The target is the mercuric transport protein periplasmic component.

Target sequence: MKIKWAAMVLLFFGSVTSYAAEADQTVVFDVQKMTCATCPIAVRTAIRRVDGVKSVRVSFEDKSAVVTFDPSTTSTAVIAKASTDVGFPATARVSE

Starting binder sequence: RKVDFDKLTVEEMVDLFVELTGEPERADVAKEEVKNPEGREQAKKILKALYKLKYGEYDDDES

Co-folded model of the target and the binder:
Amino acid sequence: MKIKWAAMVLLFFGSVTSYAAEADQTVVFDVQKMTCATCPIAVRTAIRRVDGVKSVRVSFEDKSAVVTFDPSTTSTAVIAKASTDVGFPATARVSE
Amino acid sequence: RKVDFDKLTVEEMVDLFVELTGEPERADVAKEEVKNPEGREQAKKILKALYKLKYGEYDDDES
């Protein structure tokens, strides 16, 4: 048995490796209800578990989380939901 | 056969917190938080949420 369609895959669409969209994004999230010493740890843990998140830094002073992630794998909405689901509503901050 | 969060000791809460967060160097922060009743209630809510996040989707074989 032979896979005859393999030749059609050779249309160099395999050259679509010019997918430069894998560049990580860094977004700051404003995090609500961060009023306790363990709150930043919980937020970081929830966001870190999101597939595609590369790093997360939570600031208790600023009530914020700086998250670096792969936009082809996840999004700010998914990250915000992860924090919200553990009790800390998060909103992506738009920065210029 | 879930963890009974109402019956966890302070030590058990700290241990679970470290397990769920993967940050053993932060155990002292968790220990301080759970010393008073308000902090312990907050930590329990966080533990429930983190436990469900970590195991609720992956512990279909565990009980």

All structures and binding effects described here are computed, not measured.

Q: With the starting binder as the reference, what do F17Q and T21Y do in its first helix?

A: They are expected to hurt badly. In the reference, binder Phe17 rests against target Thr38 and Ile41, and binder Thr21 also meets Ile41. The candidate cannot be placed reliably on the target. Polar glutamine may cover this patch poorly, or tyrosine may crowd it.

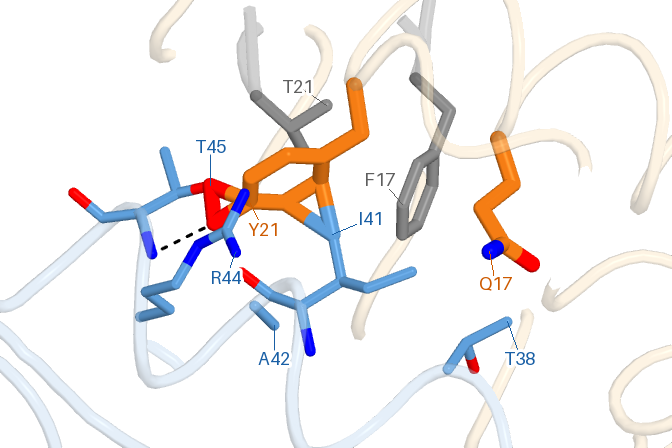
F17Q and T21Y near target Thr38, Ile41 and Thr45, with old side chains in gray, new ones in orange and target residues in blue. These views use one predicted model apiece and draw its polar contacts as dashes; some don't hold up in repeat predictions, and the text doesn't count them.

Q: How does the binder fare with L20I in helix 1 and E23L in the following loop?

A: It scores below the reference. Binder residue 20 only grazes target Thr45 in either form. Binder Leu23 lies against target Ile41 and Arg44, but gives up the salt bridge from Glu23 to Arg44. Nonpolar contact seems a poor substitute for that charge pair.

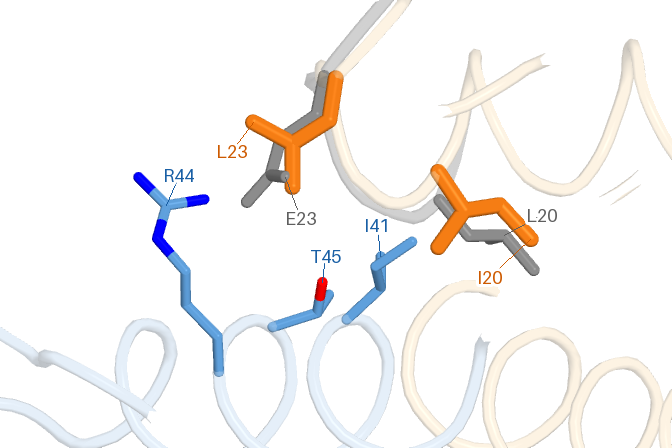
L20I and E23L beside target Ile41, Arg44 and Thr45.

Q: What if F17Y is combined with A49P and L53I in the binder's third helix?

A: The modelled interaction gets much weaker. In the reference, binder Phe17 covers target Thr38 and Ile41, binder Ala49 meets target Val86, and binder Leu53 meets target Ala46 and Arg49. No dependable bound arrangement emerges for the candidate. Proline is one plausible cause, since it lacks the backbone NH needed for a helical hydrogen bond.

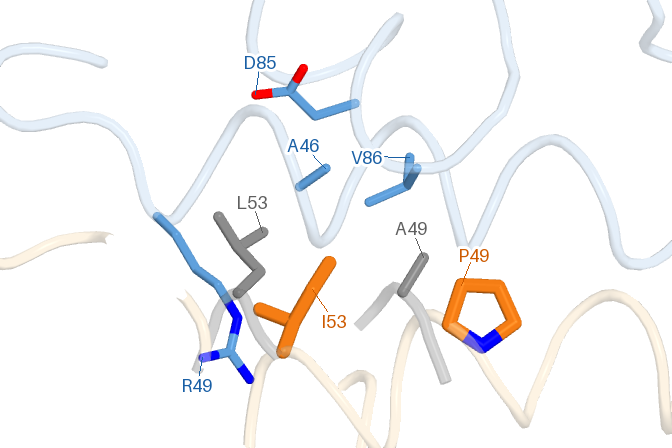
A49P and L53I with target Ala46, Arg49, Asp85 and Val86.

Q: What follows from E33G in helix 2 and L50Q in helix 3?

A: The candidate scores far below the reference. Binder Glu33 normally hydrogen-bonds to the backbone of target Ala37 and touches Thr38, while binder Leu50 sits against target Ala42 and Thr45. The new placement is uncertain, but glycine removes the bonding side chain and may loosen the helix, and glutamine may suit the small nonpolar patch poorly.

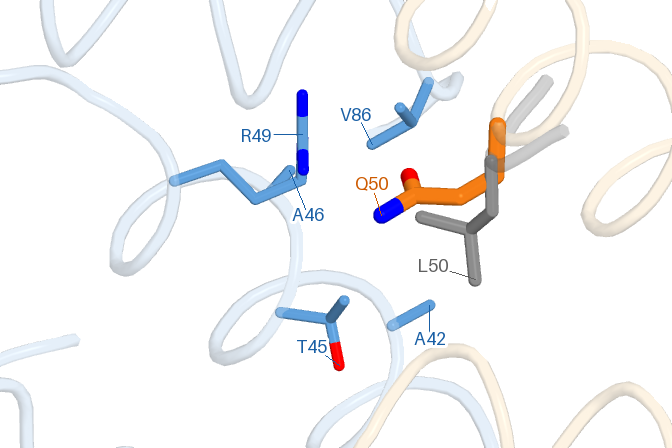
L50Q, overlaid on the reference's pose, near target Ala42, Thr45, Ala46 and Val86.

Q: How do R26N in helix 2 and A43V in helix 3 affect the binder?

A: They are expected to help, and this candidate becomes the reference. Binder Arg26 touched target Ile41 but held a positive charge near target Arg44. Neutral Asn26 keeps the Ile41 contact and presumably relieves that repulsion. Binder Val43 brushes target Thr38, where alanine had no steady contact, so either change may contribute.

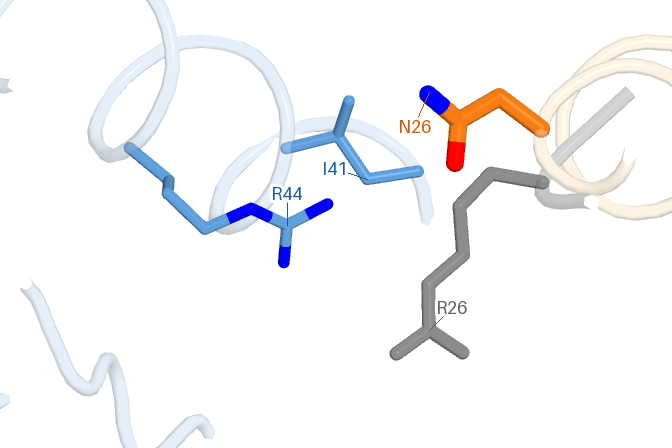
R26N beside target Ile41 and Arg44.

Q: What happens with E33I in helix 2, plus A49I and K54E in helix 3?

A: The modelled interaction gets much weaker. Binder Ile33 touches target Ala37 and Thr38, but its side chain cannot make glutamate's hydrogen bond, and binder Val29 loses contact with Thr38. Binder residue 49 still meets target Val86, and Glu54 turns a faint contact with target Arg49 into a salt bridge. The losses around Ala37 and Thr38 may outweigh that gain.

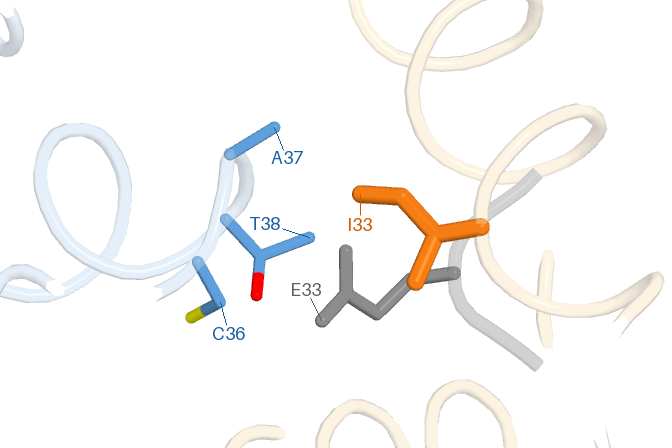
E33I next to target Cys36, Ala37 and Thr38.

Q: What is the effect of D28A in helix 2 and E62N in the binder's tail?

A: The candidate scores about level with the reference, which is kept. Neither position has a steady target contact before or after, consistent with these two negative charges mattering little to the interface.

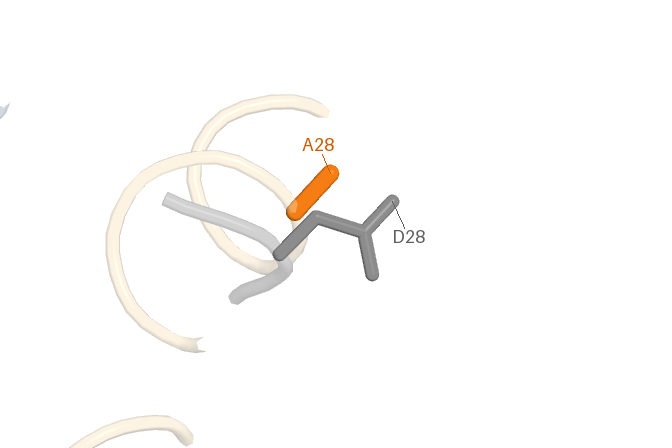
D28A, with no target residue near enough to draw.

Q: And if D28A comes with R1S at the binder's N-terminus and Q42M in helix 3?

A: The modelled interaction gets stronger, and all three changes enter the reference. Binder positions 1 and 28 stay out of steady contact. Binder Met42 lies against target Cys36, as glutamine did, and its nonpolar thioether may suit cysteine better than an amide does. The accompanying changes leave that explanation unproven.

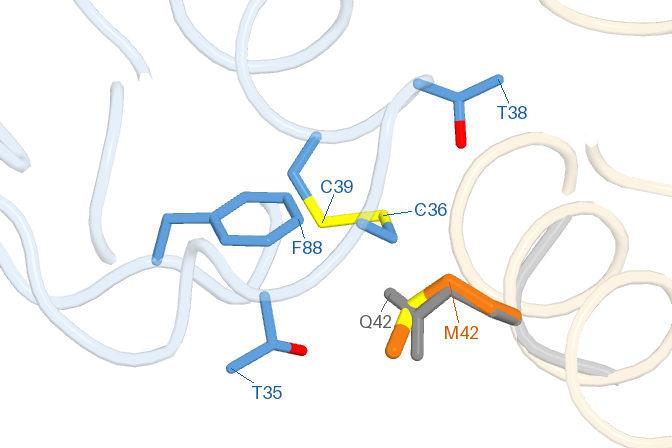
Q42M among target Thr35, Cys36, Cys39 and Phe88.

Q: How does a candidate with E23K in the loop and L53F in helix 3 compare?

A: It scores below the reference. Binder Glu23 now forms salt bridges with target Arg44 and Arg48, and lysine puts a like charge beside both. Binder Phe53 keeps leucine's contacts with target Ala46 and Arg49 and reaches Ala82, but a backbone hydrogen bond to Arg49 disappears. The charge reversal is a likely cost, though both changes could matter.

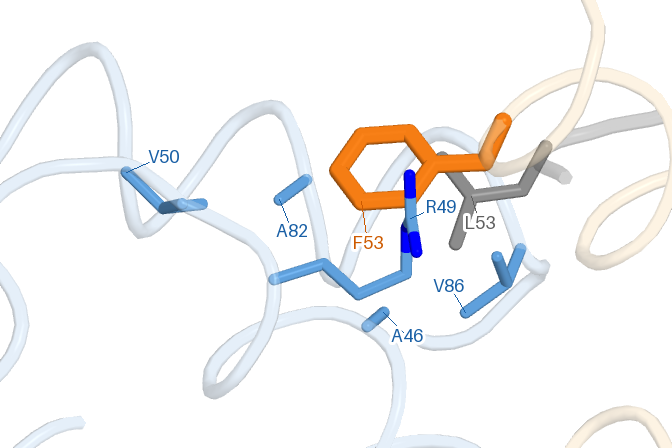
L53F near target Ala46, Arg49 and Ala82.

Q: What does F17Y do when paired with A30R in helix 2?

A: The pair is expected to hurt greatly. In the reference, binder Phe17 covers target Thr38 and Ile41, and binder Ala30 just reaches Thr38. The candidate has no trustworthy docked position, so its contacts are unknown. An added hydroxyl and a long charged side chain may be too much to fit around Thr38.

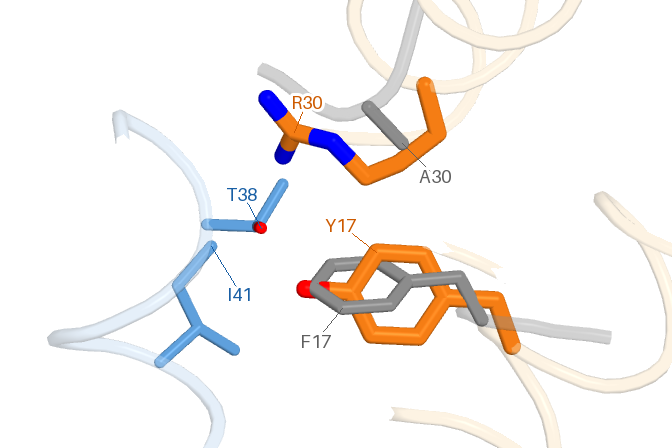
F17Y and A30R with target Thr38 and Ile41.

Q: What comes of placing two aromatic residues in helix 3, through L53W and K54Y?

A: The modelled interaction gets weaker. Binder Trp53 keeps target Ala46 and adds Ala82 and Val86, but loses leucine's contact and backbone hydrogen bond with target Arg49. Binder Tyr54 leans on Arg49 more than lysine did. The new contacts apparently do not repay the loss of leucine's fit.

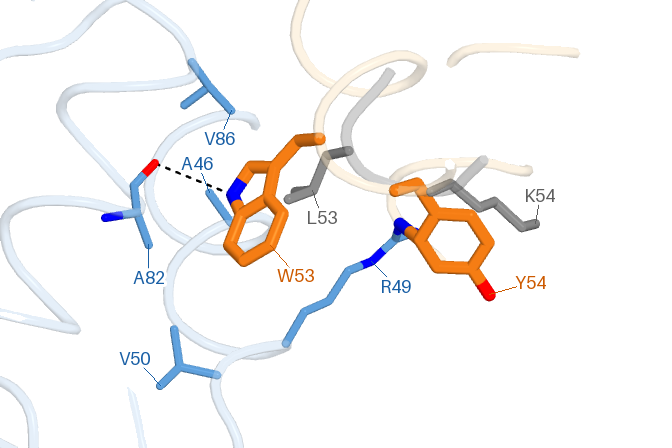
L53W and K54Y beside target Ala46, Arg49, Ala82 and Val86.

Q: How do L20R in helix 1 and M42L in helix 3 turn out?

A: They are expected to hurt. Binder residue 20 still skims target Thr45, and binder residue 42 still meets target Cys36, so the contacts do not explain the drop. Branched leucine might fit less well than flexible methionine, or the added positive charge might be unwelcome near the target's arginines.

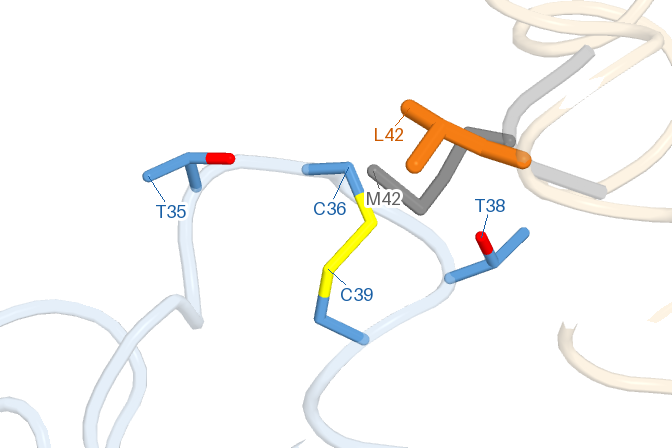
M42L near target Thr35, Cys36, Thr38 and Cys39.

Q: What about F17Y together with V29A in helix 2?

A: This candidate scores far below the reference. Binder Tyr17 keeps the ring's contacts with target Thr38 and Ile41 and gains a hydrogen bond to the Thr38 backbone, while binder Glu33 loses its own bond to that backbone. Binder Val29 sat against target Ala37, Thr38 and Ile41, whereas alanine only grazes the last two. Tyrosine may compete with Glu33 while alanine thins the packing.

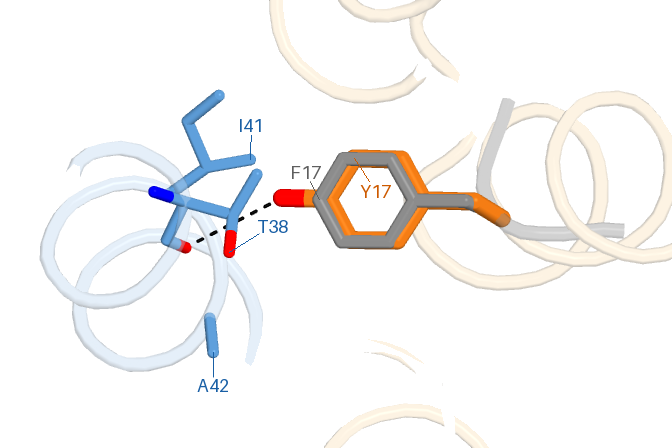
F17Y beside target Thr38, Ile41 and Ala42.

Q: What results from N26T in helix 2, with I46W and L53V in helix 3?

A: The modelled interaction gets much weaker. Binder residue 26 still touches target Ile41. Binder Trp46 retains isoleucine's contacts with target Thr38, Ala42 and Phe88 and adds a hydrogen bond to Thr38, while binder Leu50 gains target Ala42, Ala46 and Val86. The shorter binder Val53, however, loses Ala46 and the backbone bond to target Arg49, which it now hardly reaches. That loss, or strain from the bulky tryptophan, may outweigh the gains.

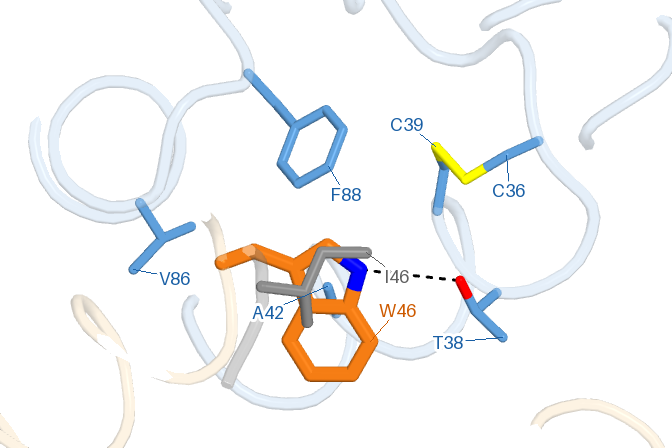
I46W among target Thr38, Ala42, Val86 and Phe88.

Q: Where do V43A and A49I, both in helix 3, leave the binder?

A: The modelled interaction is essentially unchanged, and the reference stays. Binder residue 43 still brushes target Thr38, and binder residue 49 still meets target Val86. Elsewhere, binder Asn26 gains a hydrogen bond to target Arg44, binder Glu33 and Ile46 pick up target Ala37 and Cys36 respectively, and binder Thr21 loses target Ile41. Both changes may be tolerated, or their effects may cancel.

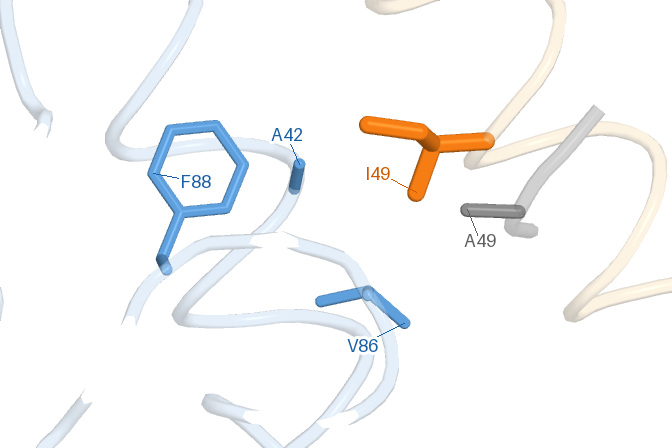
A49I near target Ala42, Val86 and Phe88.

Q: How does N26F in helix 2 work alongside K54E in helix 3?

A: The candidate scores below the reference. Binder Phe26 keeps target Ile41 and adds Arg44, binder Glu54 forms a salt bridge with target Arg49 where lysine scarcely touched, and binder Met42 gains target Cys39. These gains do not account for the result. The ring may simply fit less comfortably than asparagine.

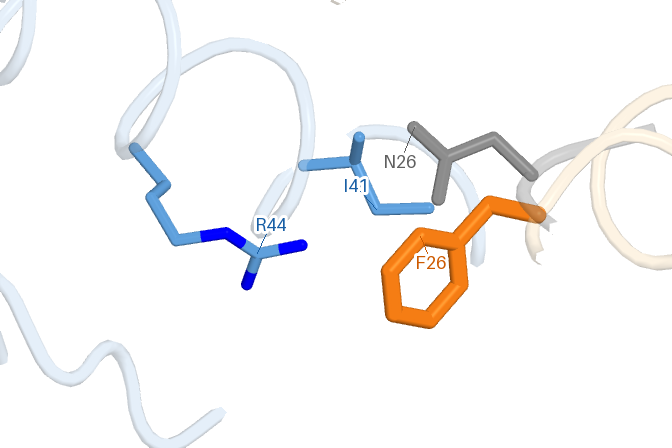
N26F beside target Ile41 and Arg44.

Q: What do A30F and V34A do in the binder's second helix?

A: They are expected to hurt. Binder Phe30 presses on target Thr38, which alanine only skimmed, but binder Phe17 and Val29 both lose Thr38, and Val29 also loses target Ile41. Binder position 34 has no steady contact either way. The new ring probably wedges its neighbours away from the target.

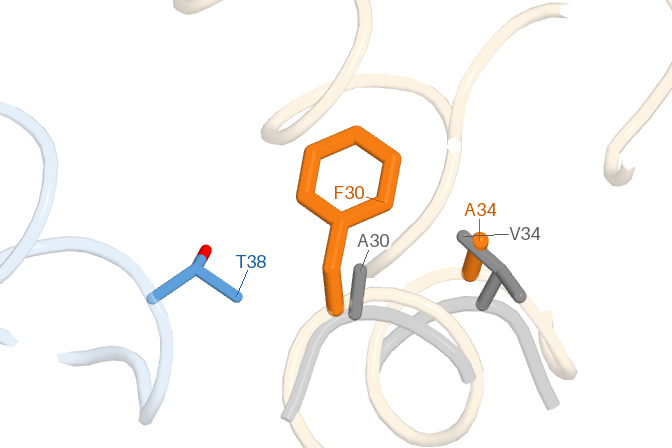
A30F and V34A with target Thr38.

Q: What happens with K2P and D59S, in the loops at either end of the binder?

A: The candidate scores above the reference and replaces it. Neither position touches the target steadily before or after, so the contacts offer no explanation. An indirect effect on the flexibility of the chain ends is possible.

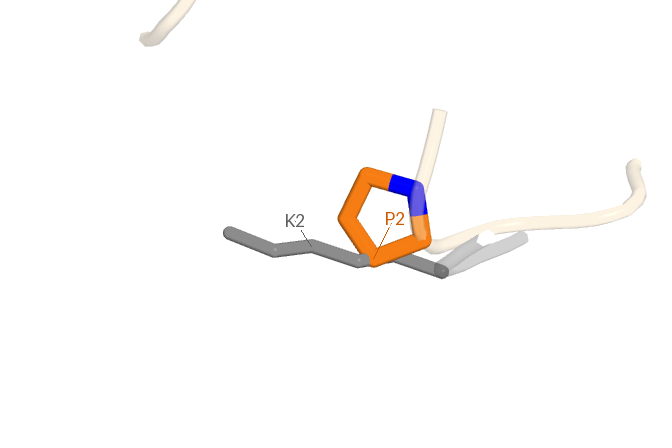
K2P, with no target residue within drawing distance.

Q: How does the binder respond to K31R in helix 2 and E57P in helix 3?

A: It scores about the same, and neither change is kept. Both positions lack steady target contacts in either form. Arginine preserves the positive charge, and proline may be tolerated because it falls near the end of its helix.

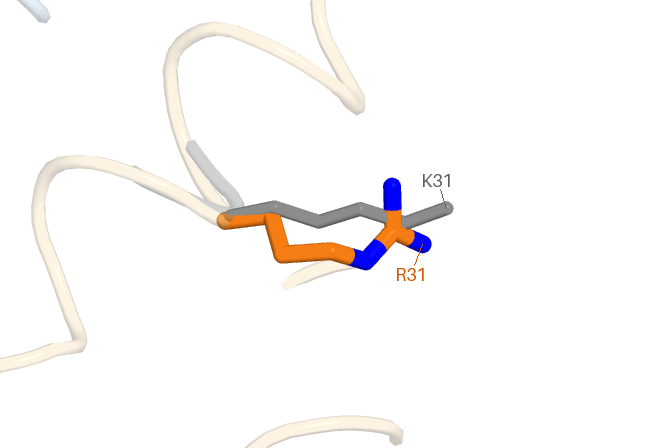
K31R, with no target residue close enough to show.

The best design overall carries R1S, K2P, R26N, D28A, Q42M, A43V and D59S. It scores far above the starting binder, and its interface is predicted with confidence.

Final binder sequence: SPVDFDKLTVEEMVDLFVELTGEPENAAVAKEEVKNPEGREMVKKILKALYKLKYGEYSDDES

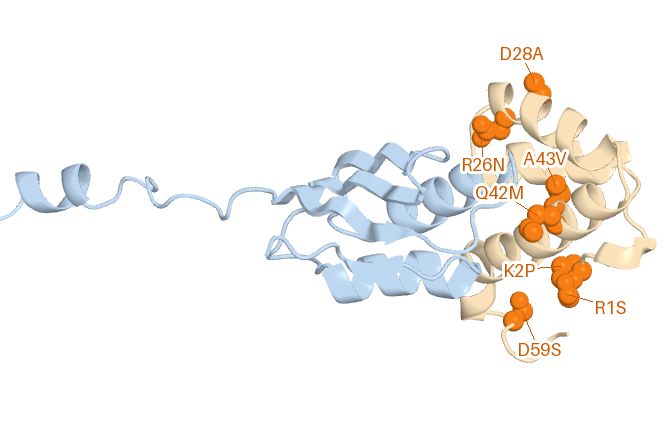
The whole final complex, with the target in pale blue, the binder in pale orange and side chains that differ from the start as orange spheres.

The predictions favor a closely fitted, mostly nonpolar surface over target Ala37, Thr38 and Ile41, supplied by binder Phe17, Thr21 and Val29, with a small residue at position 30. In helix 3, they favor binder Met42 against target Cys36, Ile46 against target Thr38, Ala42 and Phe88, Leu50 against target Thr45, and Leu53 against target Ala46 and Arg49. Binder position 49, facing target Val86, takes alanine and appears able to accept isoleucine.

Two binder glutamates supply the main polar contacts. Glu23 pairs with target Arg44 and Arg48, while Glu33 hydrogen-bonds to the backbone of target Ala37 and Thr38 and to the Thr38 side chain. Neutral asparagine is favored at binder position 26, near target Arg44.

Because the changes came in groups, individual preferences remain inferences. The predictions argue against positive charge beside target Arg44, removing either of those glutamates, proline within the contacting stretch of helix 3, and large aromatic residues at binder positions 26, 30, 46 and 53. Every candidate that replaces binder Phe17 or Leu53 scores lower, as do both that add a salt bridge from position 54, so an extra contact is not by itself a reason to expect stronger binding.